The target is an endonuclease from the Parcubacteria group, possibly a single domain of it.

Target sequence: MFFVYIIENNNGKLYIGQTYNLEKRILGHNELGKGYTSKFRPWKLVYSEKFDSRKEAMEREKYLKTGVGREWIKDNIKRA

Starting antibody Fv, numbered sequentially along each chain: VH: EVQLVQSGAEVKKPGESLKISCKGSGYNFTYSLVGWVRQMPGKGLEWMGFIEVYNSKTNYAPSFQGQVTISADKSISTAYLQWSSLKASDTAMYYCARLKYYVYAWVLTSWGQGTLVTVSS VL: DIQMTQSPSSLSASVGDRVTITCRASQSIGKNLAWYQQKPGKAPKLLIYAADKLESGVPSRFSGSGSGTDFTLTISSLQPEDFATYYCQQEENGLFTFGQGTKVEIK

Here is the predicted structure of the unmutated complex.
Amino acid sequence: MFFVYIIENNNGKLYIGQTYNLEKRILGHNELGKGYTSKFRPWKLVYSEKFDSRKEAMEREKYLKTGVGREWIKDNIKRA
Amino acid sequence: EVQLVQSGAEVKKPGESLKISCKGSGYNFTYSLVGWVRQMPGKGLEWMGFIEVYNSKTNYAPSFQGQVTISADKSISTAYLQWSSLKASDTAMYYCARLKYYVYAWVLTSWGQGTLVTVSS
Amino acid sequence: DIQMTQSPSSLSASVGDRVTITCRASQSIGKNLAWYQQKPGKAPKLLIYAADKLESGVPSRFSGSGSGTDFTLTISSLQPEDFATYYCQQEENGLFTFGQGTKVEIK
């Protein structure tokens, strides 16, 4: 089971990722991790989508990271 | 200003084909998701499925898989629900609705006015 | 997969009454529950999302509560225009499931 997800910080910055454990990954972004997203805490989950295969999840993540995907996010996801 | 306008009522016989339409305006239809909901006379709401218009990806509720076809034409901002061979049990009101993701789930934020389909011999 | 059961199937109440409608999910859905109002001859209208958040333009006499499996829609002071059928709805992975509906009749 795989998740593609979008998190948003207080400044409206978005991060798109993929994981098999959504709760653990969000905790990592907000508390435990040291990567890119740790510089822009806090983050809240604004979208998730579940997939049976890793291939499907990778394709969806790639789409959402494009300019077209960004317009899709703006038009379909209520964030504030 | 968001509107979904459906095609008019239909009276059909069993075995006939039918394609009903749902035209969206006041928003970017191309990036939208459009769902279809059936309501049989005197009954509740039943989910049929949706289409993600941009990529034409469909998702059907199990009981409607293979029973109907959901499609869209993004050049004219229109989604469709289609039967190849109608049955009397297809007599119902059919609604289209715009999907939006609110917090943790998809919801149906804007609905068409409905298309009454009557199938009788 | 997930079953949504509403209670009661119908009710009659007077203008000004507090009305409570319940919805139960067959397994935990967190707060992923919406409520819709459908007046006779009209399309449904979104009232509540995320169990307890009011959609824009919905009167404040409507409220929602609950989490997990048990959810409640409350109308704090019933008005004549609240005569309608109310549906709860959950969604998981693109599959929407509606409760069977609760018809609210005035008087």

Every structure and outcome here is a computed prediction rather than a measurement.

The first variant changes heavy-chain Leu33 to Asn and Lys100 to Arg. Together, the substitutions boost predicted affinity for the target. Leu33 only rests against target Trp72, while Asn keeps that contact and adds hydrogen bonds to Trp72 and, through its backbone, target Asn76. Arg100 trades lysine's packing on target Asn76 for a hydrogen bond to the backbone of target Asp75, and heavy-chain Arg98 gains a salt bridge to that aspartate. The new polar links may outweigh a few contacts lost nearby, though neither substitution can take sole credit. This variant becomes the running best.

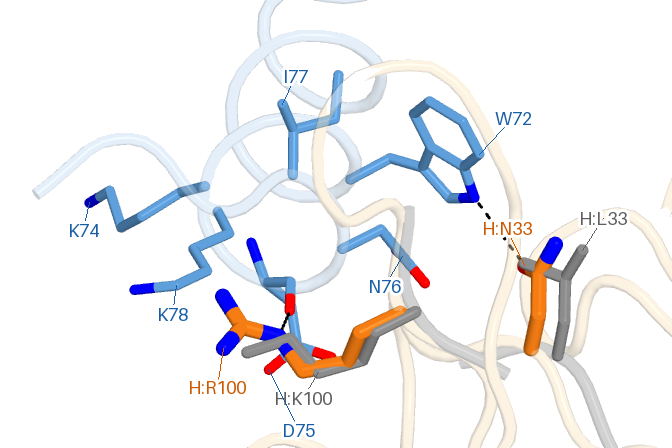
Heavy-chain Leu33 to Asn and Lys100 to Arg near target Trp72, Asp75 and Asn76, with old side chains gray, new ones orange and target residues blue. The close-ups each come from a single predicted structure, whose polar contacts are dashed; the text goes by what most predictions agree on, which may be fewer bonds.

Next come heavy-chain Tyr54 to Trp, Arg98 to Pro and Tyr102 to Phe. Engineered into the running best, they sharply loosen predicted binding and are dropped. The original residues touch target Val68, Asp75 and Lys78, respectively, but the variant cannot be placed reliably, so its contacts are unknown. Proline cannot replace arginine's salt bridge and may also distort the base of CDR-H3.

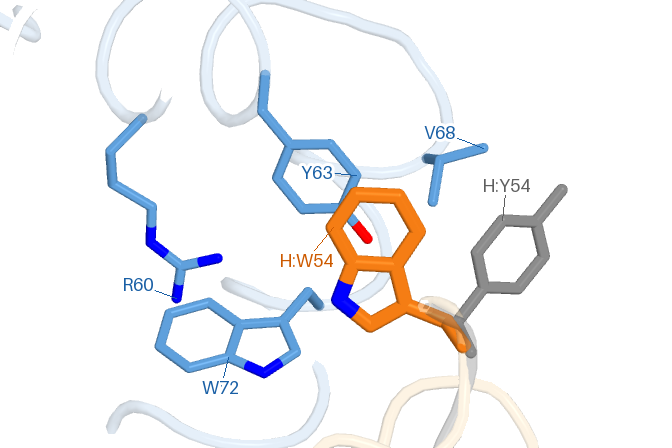
Heavy-chain Tyr54 to Trp, laid onto the earlier design's pose, near target Arg60, Tyr63, Val68 and Trp72.

Heavy-chain Tyr104 to Leu comes alone, and I'd call it a predicted winner for binding. In CDR-H3, the tyrosine only grazes target Leu45, whereas leucine settles against both Leu45 and Val46 on a target strand. Its compact, nonpolar shape probably suits this hydrophobic patch. Heavy-chain Tyr101 also gains a hydrogen bond to the backbone of target Ser48, although heavy-chain Asn33 loses its bond to target Asn76. Leu104 joins the running best.

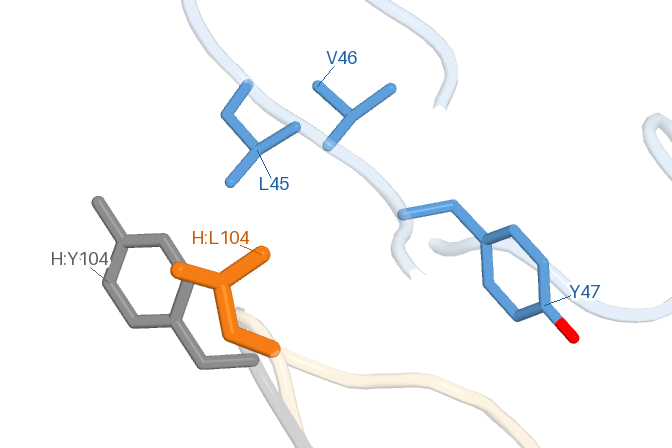
Heavy-chain Tyr104 to Leu beside target Leu45, Val46 and Tyr47.

Once heavy-chain Asn28 to Ala and Asn33 to Asp are made in CDR-H1, the binder is expected to grip far more loosely than the running best does. Ala28 gives up only a faint touch on target Glu71, and Asp33 still hydrogen-bonds to target Trp72, so the contacts explain little. Added negative charge may be unwelcome near this acidic stretch of the target. Neither substitution is kept.

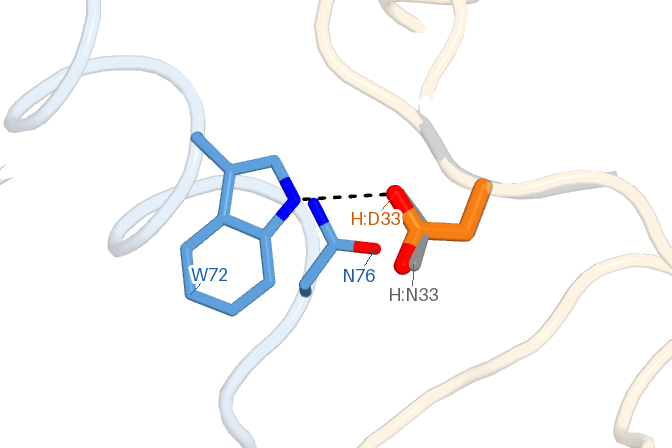
Heavy-chain Asn33 to Asp near target Trp72 and Asn76.

The model says heavy-chain Ser32 to Ile leaves the interface about as strong as before. Both side chains merely brush target Asp75 and Asn76. Changes elsewhere seem to cancel: heavy-chain Tyr31, Asn33 and Glu52 gain contacts, while heavy-chain Arg98 loses its salt bridge and Arg100 its hydrogen bond to target Asp75. Ser32 stays.

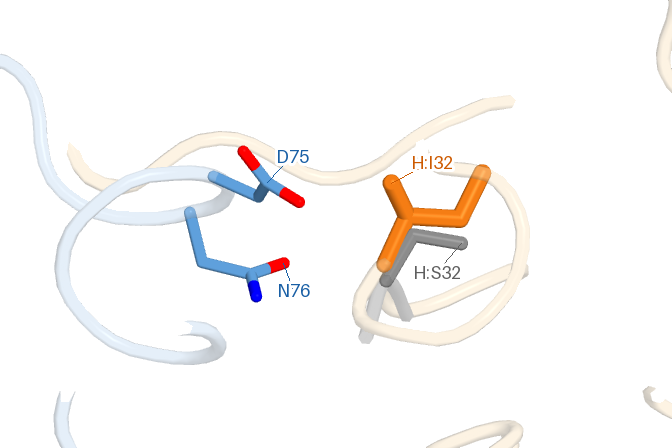
Heavy-chain Ser32 to Ile beside target Asp75 and Asn76.

The next variant combines heavy-chain Tyr27 to Phe, Arg100 to Phe and Leu104 to Asn. According to the structural model, it greatly decreases binding. Phe27 loses a marginal contact with target Asp75, and Phe100 swaps a hydrogen bond for packing along target Asp75 through Lys78. Polar Asn104 leaves the target's Leu45 and Val46 patch, a plausible cost, and heavy-chain Arg98 and Tyr101 lose polar links too. The running best stands.

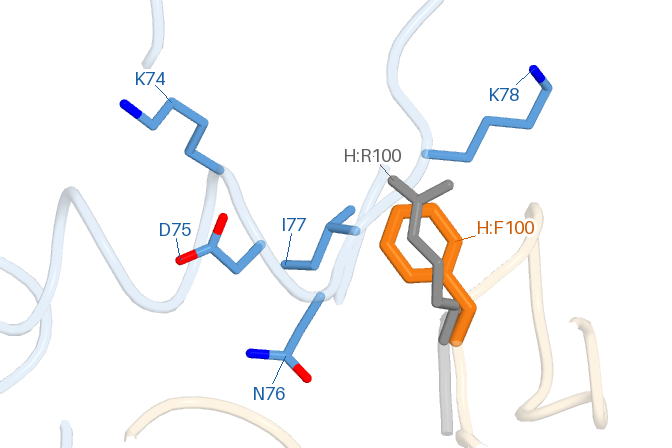
Heavy-chain Arg100 to Phe alongside target Lys74 through Lys78.

The heavy-chain Tyr31 to Phe and Tyr54 to Trp substitutions severely compromise predicted affinity and are discarded. Phe31 preserves the packing on target Val68 and Glu71 and the backbone hydrogen bond to target Asn76. In CDR-H2, Trp54 keeps target Val68 and also reaches target Tyr63. These contacts don't explain the loss, a reminder that touching more of the target need not help.

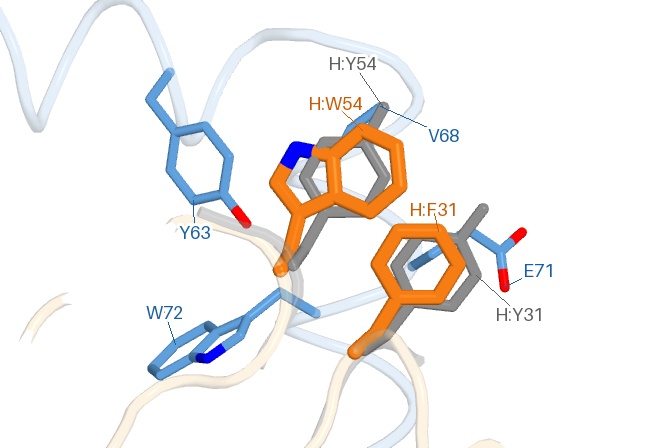
Heavy-chain Tyr31 to Phe and Tyr54 to Trp near target Tyr63, Val68 and Glu71.

Built into the running best, heavy-chain Ser32 to Asn loosens modelled binding substantially and is not kept. Like serine, asparagine hardly meets target Asp75 and Asn76. Heavy-chain Arg98 loses its salt bridge, but that also happens with the tolerated isoleucine. Neither that loss nor size alone accounts for the result, and the cause remains unclear.

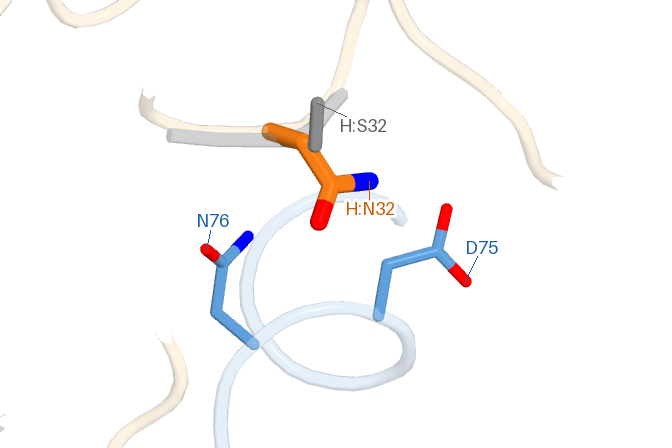
Heavy-chain Ser32 to Asn beside target Asp75 and Asn76.

Heavy-chain Glu52 to Asp comes alone, and I'd call it a predicted loser by a wide margin. From CDR-H2, glutamate forms a salt bridge with target Arg60 and lies against target Trp72. Aspartate has the same charge but is one carbon shorter, apparently too short to hold either interaction. Heavy-chain Asn33 also loses its hydrogen bond to target Trp72. Glu52 stays.

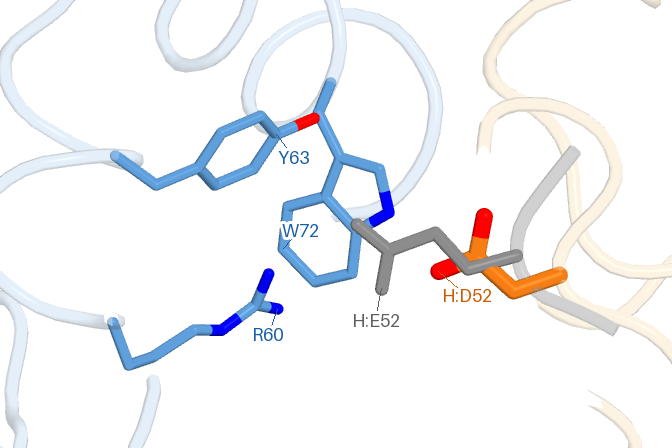
Heavy-chain Glu52 to Asp near target Arg60, Tyr63 and Trp72.

With heavy-chain Tyr31 to Lys and Leu104 to Phe in place, the binder is predicted to hold the target much more loosely than the running best does. No trustworthy pose emerges to show the new contacts. Lysine may miss the ring's packing on target Val68 and Glu71, and phenylalanine may fit target Leu45 and Val46 poorly. Both are set aside.

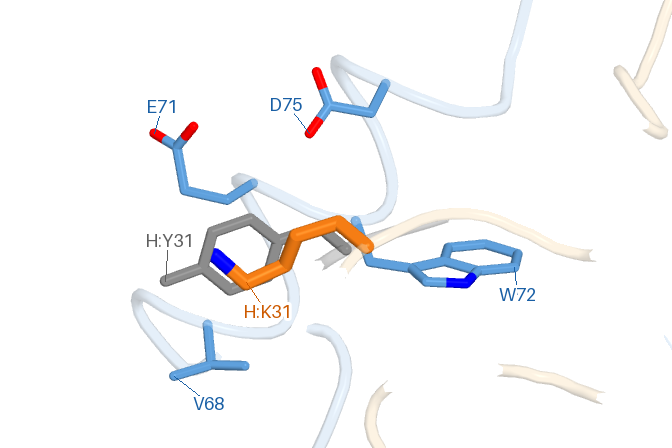
Heavy-chain Tyr31 to Lys near target Val68, Glu71, Trp72 and Asp75.

The model says heavy-chain Glu52 to Asp, now paired with heavy-chain Tyr102 to Ile, greatly weakens the interface. Ile102 maintains tyrosine's packing on target Lys78. Asp52 finds a hydrogen bond to target Trp72 but again lacks the salt bridge to target Arg60, reinforcing the idea that reach matters. The running best is unchanged.

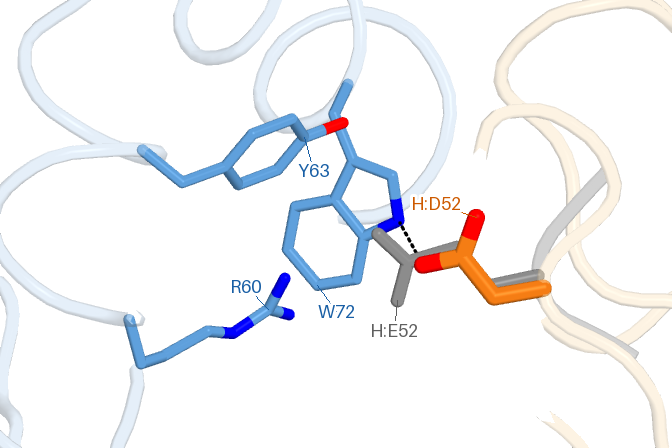
Heavy-chain Glu52 to Asp with target Arg60, Tyr63 and Trp72.

Next come heavy-chain Asn28 to Arg, Arg100 to Ala and Ala105 to Gln. According to the structural model, they increase binding. Where Asn28 only skims target Glu71 and Asp75, the long, positive arginine forms salt bridges with both, despite the like charge of nearby target Lys74. Ala100 gives up its predecessor's hydrogen bond, heavy-chain Arg98 loses its salt bridge, and position 105 has no stable contact either way. Arg28 looks the likeliest contributor, but it is not tested alone. All three enter the running best.

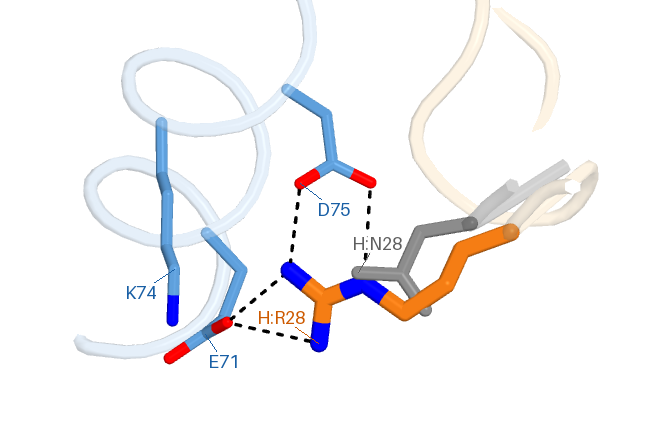
Heavy-chain Asn28 to Arg near target Glu71, Lys74 and Asp75.

The combination of heavy-chain Tyr31 to Arg, heavy-chain Asn33 to Lys and light-chain Glu92 to Pro badly compromises computed affinity. Arg31 no longer packs against target Val68 or Asp75, Lys33 lets go of target Trp72, and Pro92 removes the CDR-L3 salt bridge to target Lys50. Heavy-chain Glu52 also parts from target Arg60. The cost is probably spread across several sites, and nothing is carried forward.

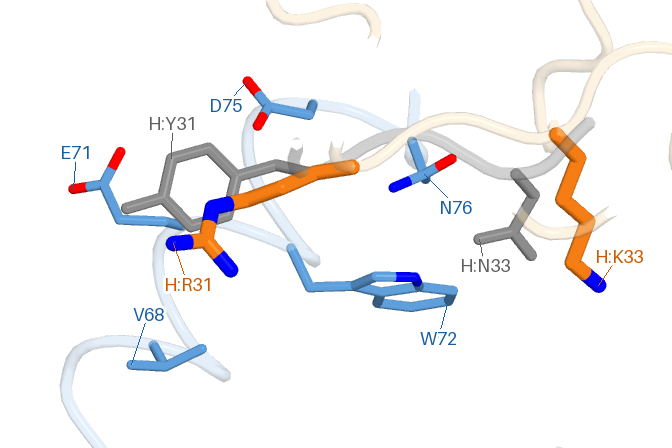
Heavy-chain Tyr31 to Arg and Asn33 to Lys near target Val68, Glu71, Trp72 and Asn76.

Introduced into the running best, heavy-chain Leu99 to His, heavy-chain Leu104 to Ile and light-chain Asn93 to Arg loosen predicted binding considerably. Position 99 scarcely reaches target Asn76 before or after. Arg93 exchanges a hydrogen bond to the backbone of target Lys50 for a salt bridge with target Asp52. Ile104 loses hold of target Leu45 and Val46, suggesting that this patch needs a particular shape as well as hydrophobicity. The variant is dropped.

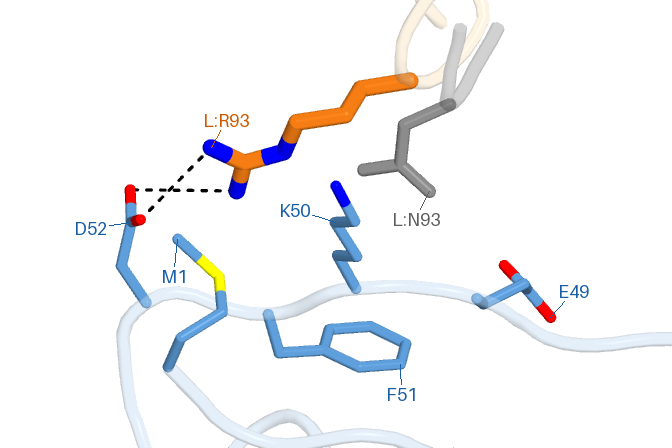
Light-chain Asn93 to Arg near target Glu49, Lys50 and Asp52.

Another variant brings heavy-chain Arg28 to His, heavy-chain Leu104 to Lys and light-chain Tyr49 to His. On the prediction, I'd call it a big loser for binding. Shorter, mostly neutral His28 forfeits the salt bridges to target Glu71 and Asp75, and charged Lys104 leaves the hydrophobic patch. In the light-chain framework, His49 loses tyrosine's hydrogen bond to target Lys78. Any of these could contribute, and none is kept.

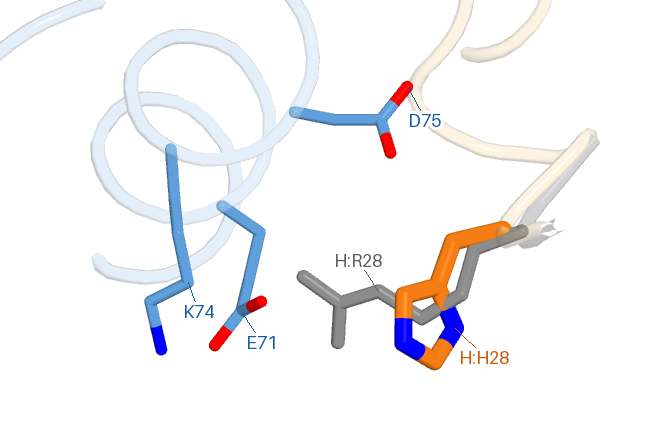
Heavy-chain Arg28 to His near target Glu71, Lys74 and Asp75.

The best design overall carries heavy-chain Asn28 to Arg, Leu33 to Asn, Lys100 to Ala, Tyr104 to Leu and Ala105 to Gln. It is predicted to bind far better than the start, with a confidently modelled interface.

Final sequence: VH: EVQLVQSGAEVKKPGESLKISCKGSGYRFTYSNVGWVRQMPGKGLEWMGFIEVYNSKTNYAPSFQGQVTISADKSISTAYLQWSSLKASDTAMYYCARLAYYVLQWVLTSWGQGTLVTVSS VL: DIQMTQSPSSLSASVGDRVTITCRASQSIGKNLAWYQQKPGKAPKLLIYAADKLESGVPSRFSGSGSGTDFTLTISSLQPEDFATYYCQQEENGLFTFGQGTKVEIK

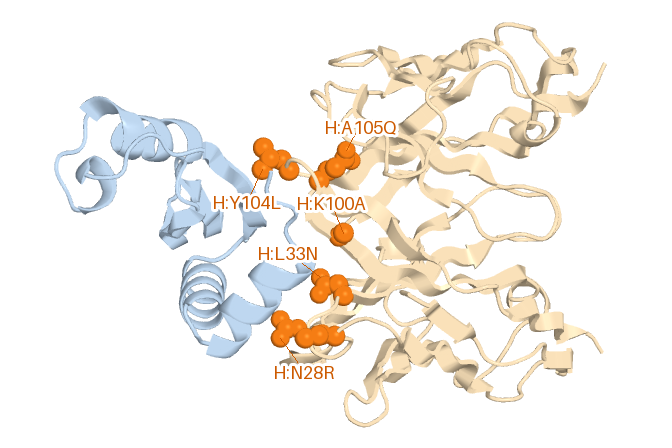
The whole final complex, with the target pale blue, the binder pale orange and side chains that differ from the start as orange spheres.

Along the target's helices, the predictions favor charged side chains with enough reach: glutamate at heavy-chain 52 for target Arg60 and, less certainly, arginine at heavy-chain 28 for target Glu71 and Asp75. The favored design also offers target Trp72 a small, neutral hydrogen-bonding partner in heavy-chain Asn33, and covers target Val68 with heavy-chain Tyr31 and Tyr54.

Along the target's strand, they favor leucine at heavy-chain 104 against target Leu45 and Val46. Aromatic heavy-chain Tyr101 and Trp106 cover target Tyr47, though neither is varied, and acidic light-chain Glu92 pairs with target Lys50.

The clearest things to avoid are shortening heavy-chain Glu52 and putting asparagine at heavy-chain 32. With evidence only from combined substitutions, the predictions also disfavor a charge at heavy-chain 31 or 33, tryptophan at heavy-chain 54, and replacing heavy-chain Leu104, even with its isomer isoleucine.